# Nanobody variants against an Oxymonadida RIIa domain-containing protein

Target, an RIIa domain-containing protein from Oxymonadida: MDKGERIVLDERQKAQLEERSATMSEDYRRYVAEHPEIKQILSDFLCDVLTNKPEDVFQYGRDYFEAISKAYKEAT

Starting nanobody, numbered sequentially rather than by an antibody scheme: QVQLQESGGGLVQAGGSLRLSCAASGGSISGFVMGWFRQAPGKEREFVAASSPFGGRTYYADSVRGRFTISRDNAKNTVYLEMNSLKPEDTAVYYCAALPALLGDPYRAEDYNFWGQGTQVTVSS

Folding the sequences together gives this model.
């Protein structure tokens, strides 16, 4: 089977991916509901990025979470 | 260990403005939620405002929303509280506090690990 630059899924393959995605989504929703801190950290980071608009988001994210880790160590 | 020192308190007439500063030393504030609390005589310490580690999210008590502004300058290791339209009810000792992000609730005084000595704000009628 010769494939160009794209992978094309047949209808059976699409259905299998959708079913696995739905099962993972339900499991993830339960996990996130049990851990409200996940949404808090992501929301705070996103709001901070959108407010400060760093040119290098990857480096900014590294600095952001390194600072949090260091503060945690000072308190424990 | 981070150490906090408030300044900028004083006597001001109702309707006036003050700007409080909280200088940190011994450690960086970058990874901390920084908060302001106040305590009037005979009352419990109450939440005023808080700022997320890099300042992108702010929290305010309903009683000060629209009148007070929290800000931070991590490069100067300093947090500010700009207080406008001051009322006699704002009279209190104001405390700066630090909570490592994600270790607690920004609204709860008992979750904050590090505290300043406080600065007196008195608003006369």
């Amino acid at each position: 089977m010769d494939k160009g630059e794209r992978i094309v899924l047949d209808e059976r393959q699409k259905a299998q991916l959708e079913e696995r995605s739905a099962t993972m989504s339900e499991d993830y929703r339960r996990y996130v509901a049990e851990h409200p801190e996940i949404k808090q950290i992501l929301s705070d980071f996103l709001c901070d990025v959108l407010t400060n608009k760093p040119e290098d988001v990857f480096q900014y994210g590294r600095d952001y979470f390194e600072a949090i880790s260091k503060a945690y160590k000072e308190a424990t | 260990q981070v150490q906090l020192q408030e300044s900028g308190g004083g006597l001001v007439q109702a309707g006036g403005s003050l700007r409080l500063s909280c200088a940190a030393s011994g450690g960086s504030i970058s990874g901390f939620v920084m908060g302001w609390f106040r305590q009037a005589p005979g009352k419990e310490r109450e939440f005023v405002a808080a700022s997320s580690p890099f300042g992108g999210r702010t929290y305010y008590a309903d009683s000060v929303r629209g009148r007070f502004t929290i800000s931070r300058d991590n490069a100067k290791n300093t947090v500010y509280l700009e207080m406008n339209s001051l009322k006699p009810e704002d009279t209190a000792v104001y405390y700066c506090a630090a909570l490592p992000a994600l270790l607690g609730d920004p609204y709860r005084a008992e979750d904050y690990n590090f505290w300043g000595q406080g600065t007196q704000v008195t608003v006369s009628s």

All structures and binding effects described here were computed, not measured in the laboratory.

## 1. P100H

The CDR3 mutation P100H was predicted to be strongly deleterious. Proline had rested against target A71 and A75, whereas the variant could not be placed reliably. The larger, polar histidine may have fitted poorly against these small helical residues.

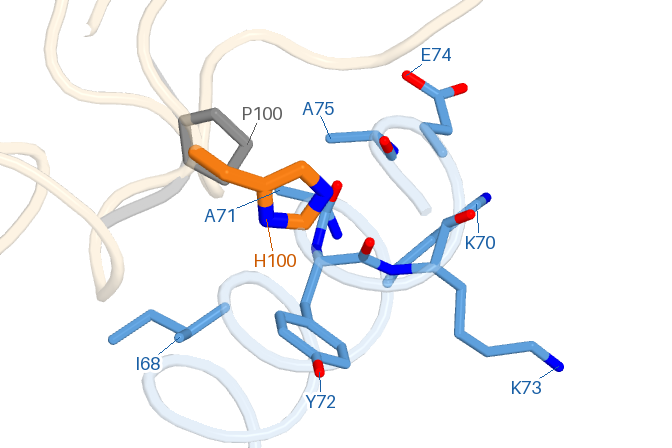
P100H overlaid on the earlier pose near target A71, Y72 and A75, with the old side chain gray, the new one orange and target residues blue. Dashes in these pictures mark polar contacts in a single prediction; only those that persist from model to model count as bonds in the text.

## 2. L102F

Predicted binding was stronger with L102F in CDR3, and this variant became the template. Leucine had contacted target Q40 and I41; phenylalanine kept both and also reached D44 and I68. The ring plausibly suited the nonpolar surface of the two isoleucines.

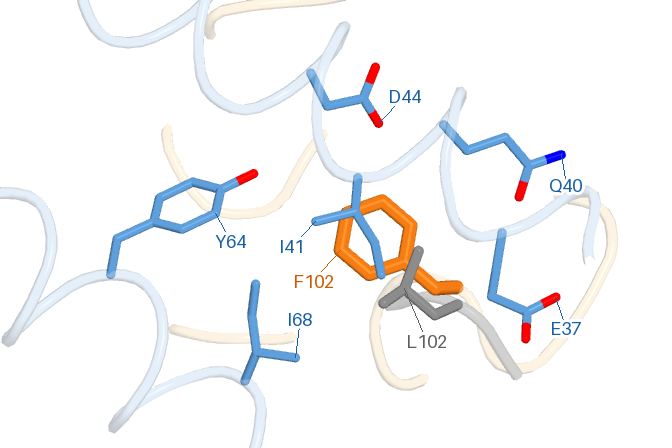
L102F with target Q40, I41, D44 and I68.

## 3. G31F

G31F, in CDR1, was predicted to weaken binding sharply. Glycine had only grazed target A67, I68 and A71, and no dependable complex emerged with phenylalanine. That light contact may have concealed a lack of room for a side chain.

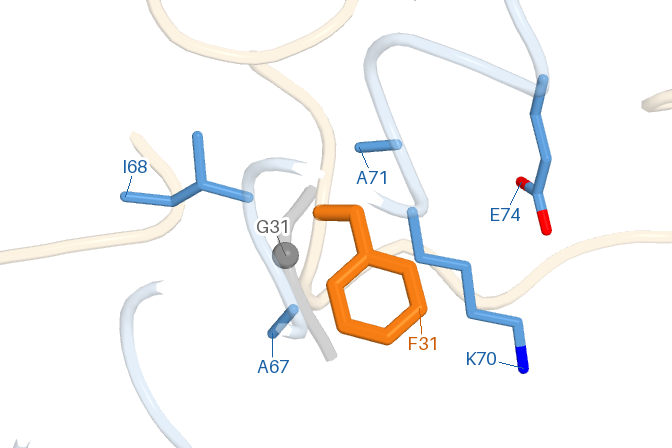
G31F beside target A67, I68 and A71.

## 4. G56F and F102R

The variant combining G56F in CDR2 with F102R was expected to be a much weaker binder. Its position on the target was uncertain. The G56 backbone had hydrogen-bonded to target D48, and a bulky residue could have distorted that loop. Arginine at 102 could also have been costly, bringing charge near target I41 and I68.

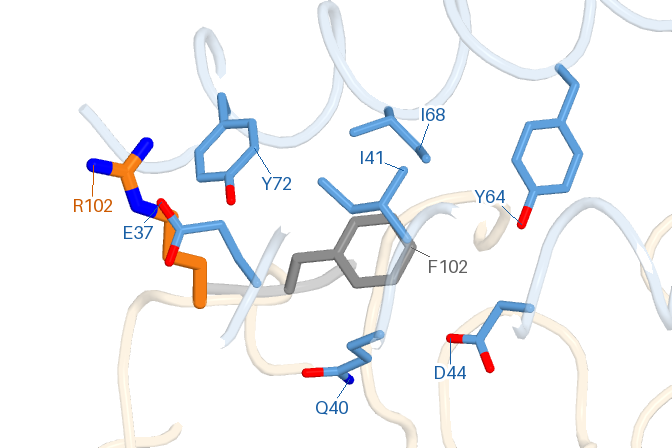
F102R among target Q40, I41, D44 and I68.

## 5. G31P

With G31P, predicted binding was far weaker, and no credible arrangement was found. Proline is compact but restricts the backbone, so the loop facing target A67, I68 and A71 may have needed glycine's conformational freedom as well as its small size.

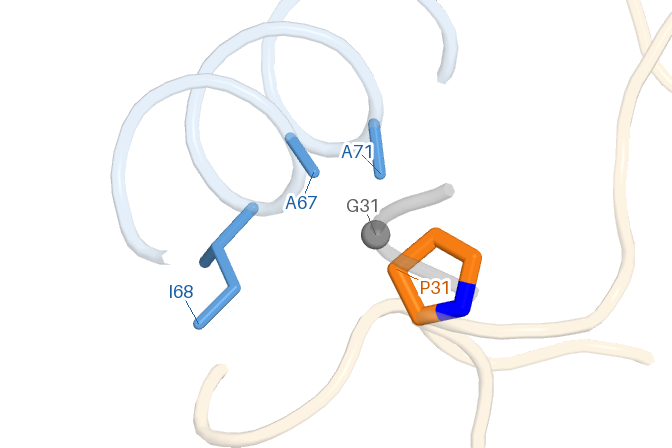
G31P next to target A67, I68 and A71.

## 6. F54L, G55Y and F102M

Together, F54L and G55Y in CDR2 and F102M in CDR3 were predicted to be highly deleterious. In the template, F54 had lain against target D48, Y64 and A67, with G55 just brushing D48. The variant exchanged two contacting rings for aliphatic chains and added bulk at a glycine, but its binding mode was unresolved and no single cause could be assigned.

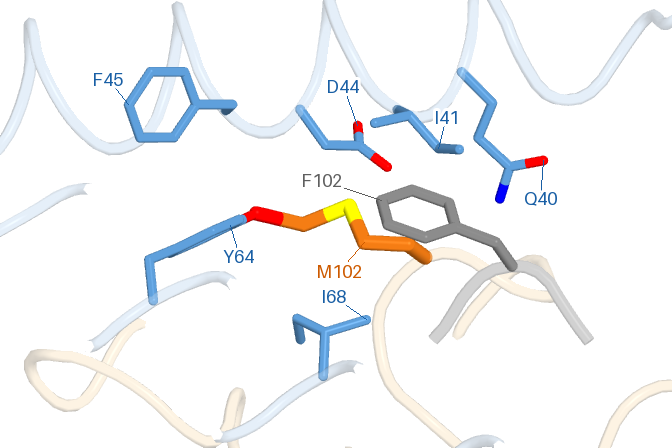
F102M with target Q40, I41, D44 and I68.

## 7. F102V

F102V was predicted to be neutral, and the template kept F102. Of the ring's four partners, valine retained only target I41. Elsewhere, binder F54 gained contact with target D63, and the G56 backbone formed a hydrogen bond to target T51. These gains may have offset the loss, and a small hydrophobic residue appeared sufficient at 102.

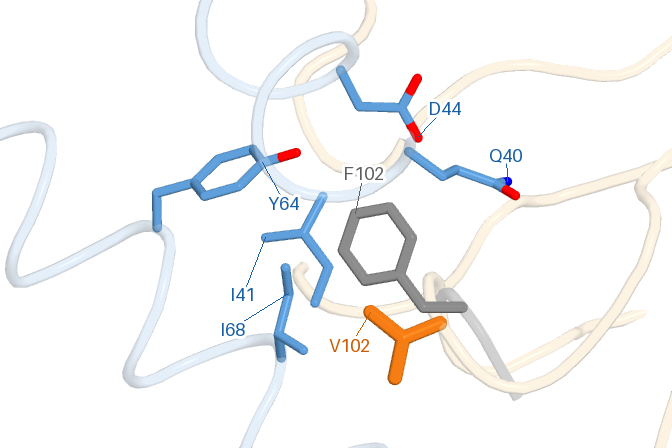
F102V near target Q40, I41, D44 and I68.

## 8. F54L and R57L

The CDR2 pair F54L and R57L was predicted to weaken binding. R57 had formed a hydrogen bond to target S43 and a salt bridge to D44; leucine merely touched Q40 and S43. L54 kept target D48 and Y64, lost A67, and gained F45 and D44, the latter with a backbone hydrogen bond. Binder S52 also bonded to target D44, and F102 reached target E37. Losing a polar side chain at 57 may have outweighed these additions, although neither mutation was tested alone.

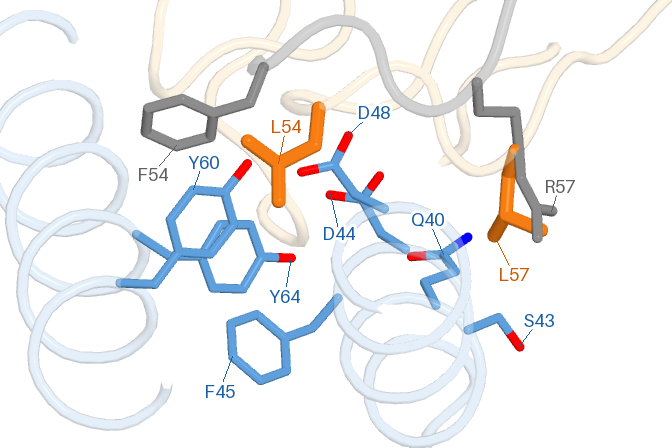
F54L and R57L with target Q40, S43, D44, F45, D48 and Y64.

## 9. G31R

G31R was expected to produce a far weaker binder, and the model did not settle on a trustworthy complex. Despite its flexibility and charge, arginine fared like phenylalanine and proline beside target A67, I68 and A71, suggesting a requirement for glycine itself.

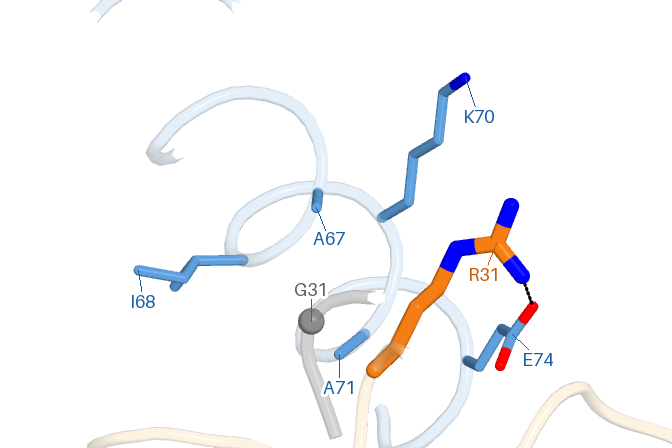
G31R alongside target A67, I68, A71 and E74.

## 10. F102Q

Predicted binding became much weaker with F102Q, and the placement was unreliable. Since the smaller valine had been tolerated, loss of bulk was an unlikely explanation. More probably, the polar amide was ill suited to the hydrophobic surface around target I41.

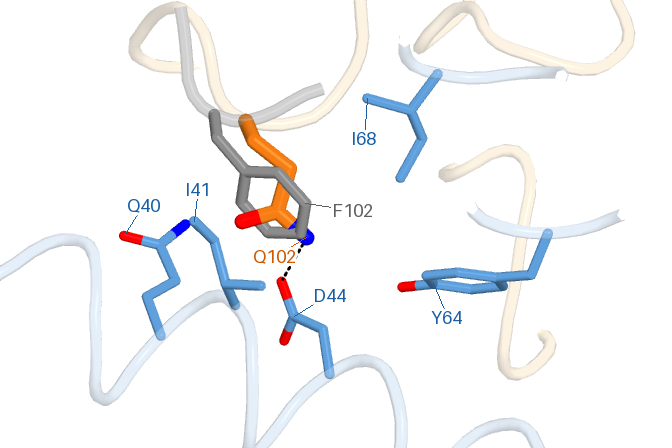
F102Q facing target Q40, I41, D44 and I68.

## 11. A101L and F102L

Combining A101L and F102L in CDR3 was predicted to be deleterious. L101 contacted target I68, as alanine had, while L102 retained only target I41. The direction agreed with the earlier preference for phenylalanine over leucine, but valine had lost the same contacts without penalty. Contacts alone therefore did not explain the result, and the effect of A101L remained unknown.

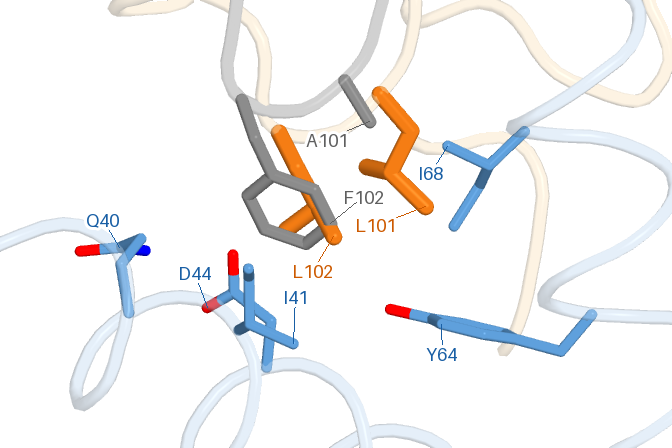
A101L and F102L with target Q40, I41, D44 and I68.

## 12. G31R, G56D and F114M

G31R, G56D and the CDR3 mutation F114M were together predicted to weaken binding severely. No convincing complex was obtained, as with G31R alone, which could have accounted for the result. Aspartate at 56 might also have repelled target D48, and methionine replaced a ring that had met target E74 and A75, but neither effect was separable.

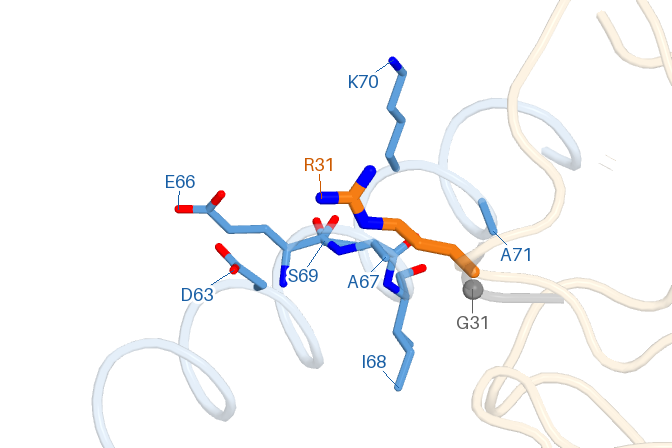
G31R superimposed on the earlier pose near target A67, I68, K70 and A71.

## 13. P100G

Predicted binding was essentially unchanged by P100G, so the template retained proline. Packing against target A71 and A75 gave way to a marginal contact with A75. Proline's ring thus seemed dispensable, and histidine's effect more likely reflected added bulk or polarity.

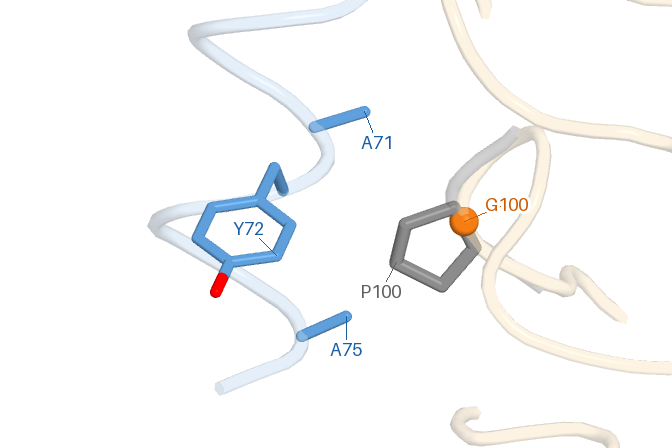
P100G opposite target A71, Y72 and A75.

## 14. F32Y, F54R and P100V

F32Y in CDR1, F54R and P100V were jointly predicted to be beneficial, and all three entered the template. Y32 kept its contact with target A71 and added a hydrogen bond to E74, as a tyrosine hydroxyl allows. V100 lay against target A71 and Y72, rather than A71 and A75.

R54 lost target A67 but still packed against D48 and Y64, and its backbone hydrogen-bonded to D48 and N52. Although arginine might suit this acidic region, no salt bridge was seen. Nearby, binder S52 met target D44, P53 met target Y64, and the G55 backbone bonded to target D48. CDR2 may have become better seated, but no mutation could be credited individually.

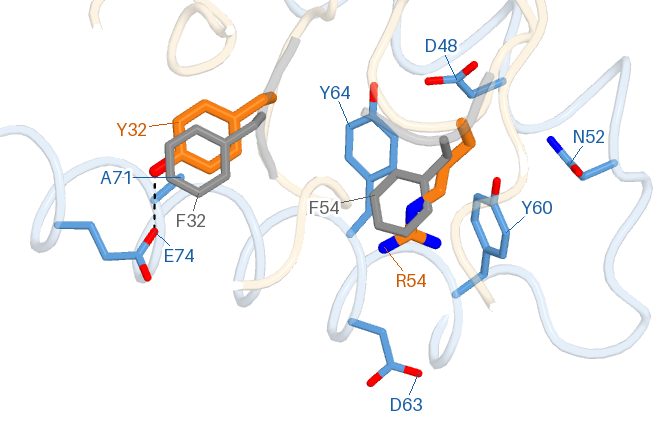
F32Y and F54R with target D48, N52, Y64, A71 and E74.

## 15. G31T

On the new template, G31T was predicted to be markedly deleterious, leaving the binding geometry undetermined. Even a modest polar side chain was not accommodated near target A67, I68 and A71, consistent with a constraint on space or backbone shape.

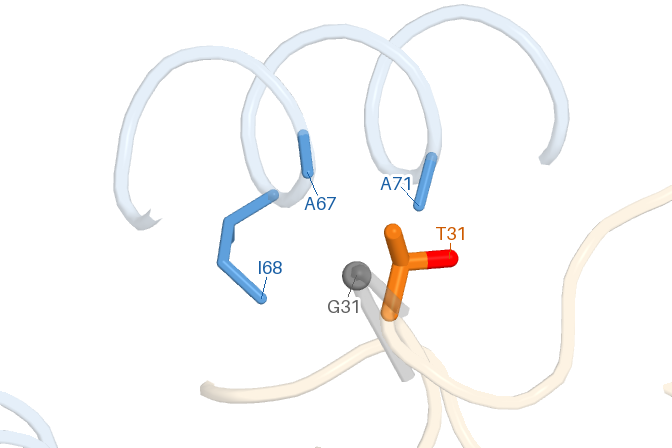
G31T adjacent to target A67, I68 and A71.

## 16. R57N and L103N

R57N with L103N in CDR3 was predicted to strengthen binding, and both were retained. By this stage R57 was hydrogen-bonded to target S43 and touching C47, without its earlier salt bridge. N57 preserved both interactions and added packing and a hydrogen bond with target D44. N103 contacted target Y72, as leucine had, and binder Y32 gained a hydrogen bond to the target A71 backbone. The short amide at 57 plausibly matched its polar partners, though its contribution was not isolated.

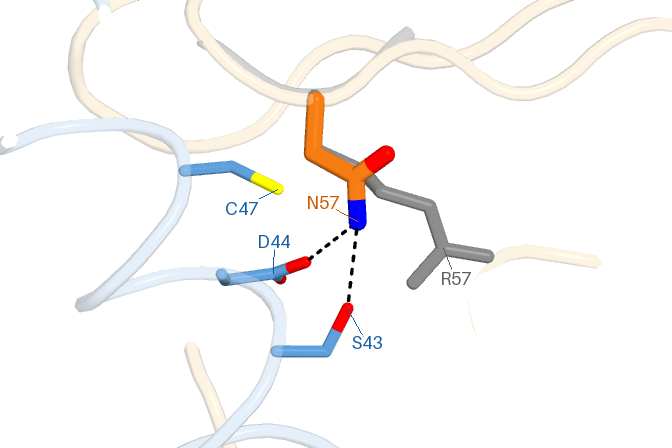
R57N with target S43, D44 and C47.

## Final design and target preferences

The last template was the best design overall, carrying F32Y, F54R, R57N, P100V, L102F and L103N. It was expected to be a much stronger binder than the starting nanobody, with moderate confidence in its modelled interface.

Final sequence: QVQLQESGGGLVQAGGSLRLSCAASGGSISGYVMGWFRQAPGKEREFVAASSPRGGNTYYADSVRGRFTISRDNAKNTVYLEMNSLKPEDTAVYYCAALVAFNGDPYRAEDYNFWGQGTQVTVSS

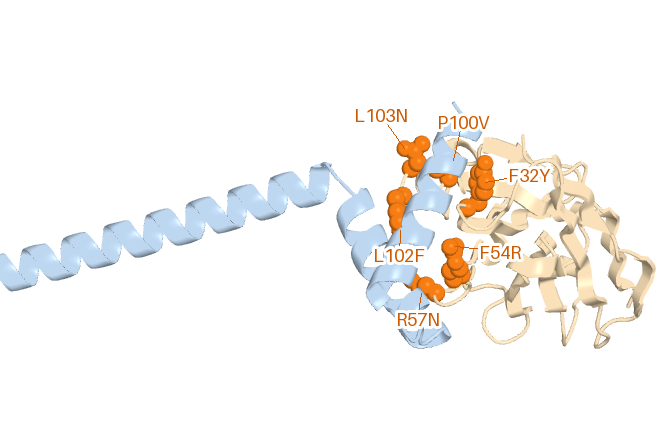
The final complex, with the target pale blue, the binder pale orange and side chains differing from the start as orange spheres.

The predictions favored a hydrophobic residue at binder position 102. Phenylalanine ultimately contacted target Q40, I41, D44, Y64, F65 and I68; valine was comparable when tested, whereas glutamine was strongly disfavored. Along target I68 to A75, the favored design placed compact residues at 100 and 101, N103 against Y72, N113 and F114 against A75, and Y32 within hydrogen-bonding reach of A71 and E74.

Around target S43, D44 and D48, the predictions favored hydrogen bonding by CDR2, through the backbone of residues 54 to 56 and polar residues S52, N57 and Y59. Support for the mutations at 32, 54, 57 and 103, and for V100, came only from combinations, as did the evidence against replacing G55 or G56. The clearest changes to avoid were histidine at 100, glutamine at 102 and replacement of G31, where every substitution tried gave far weaker predicted binding.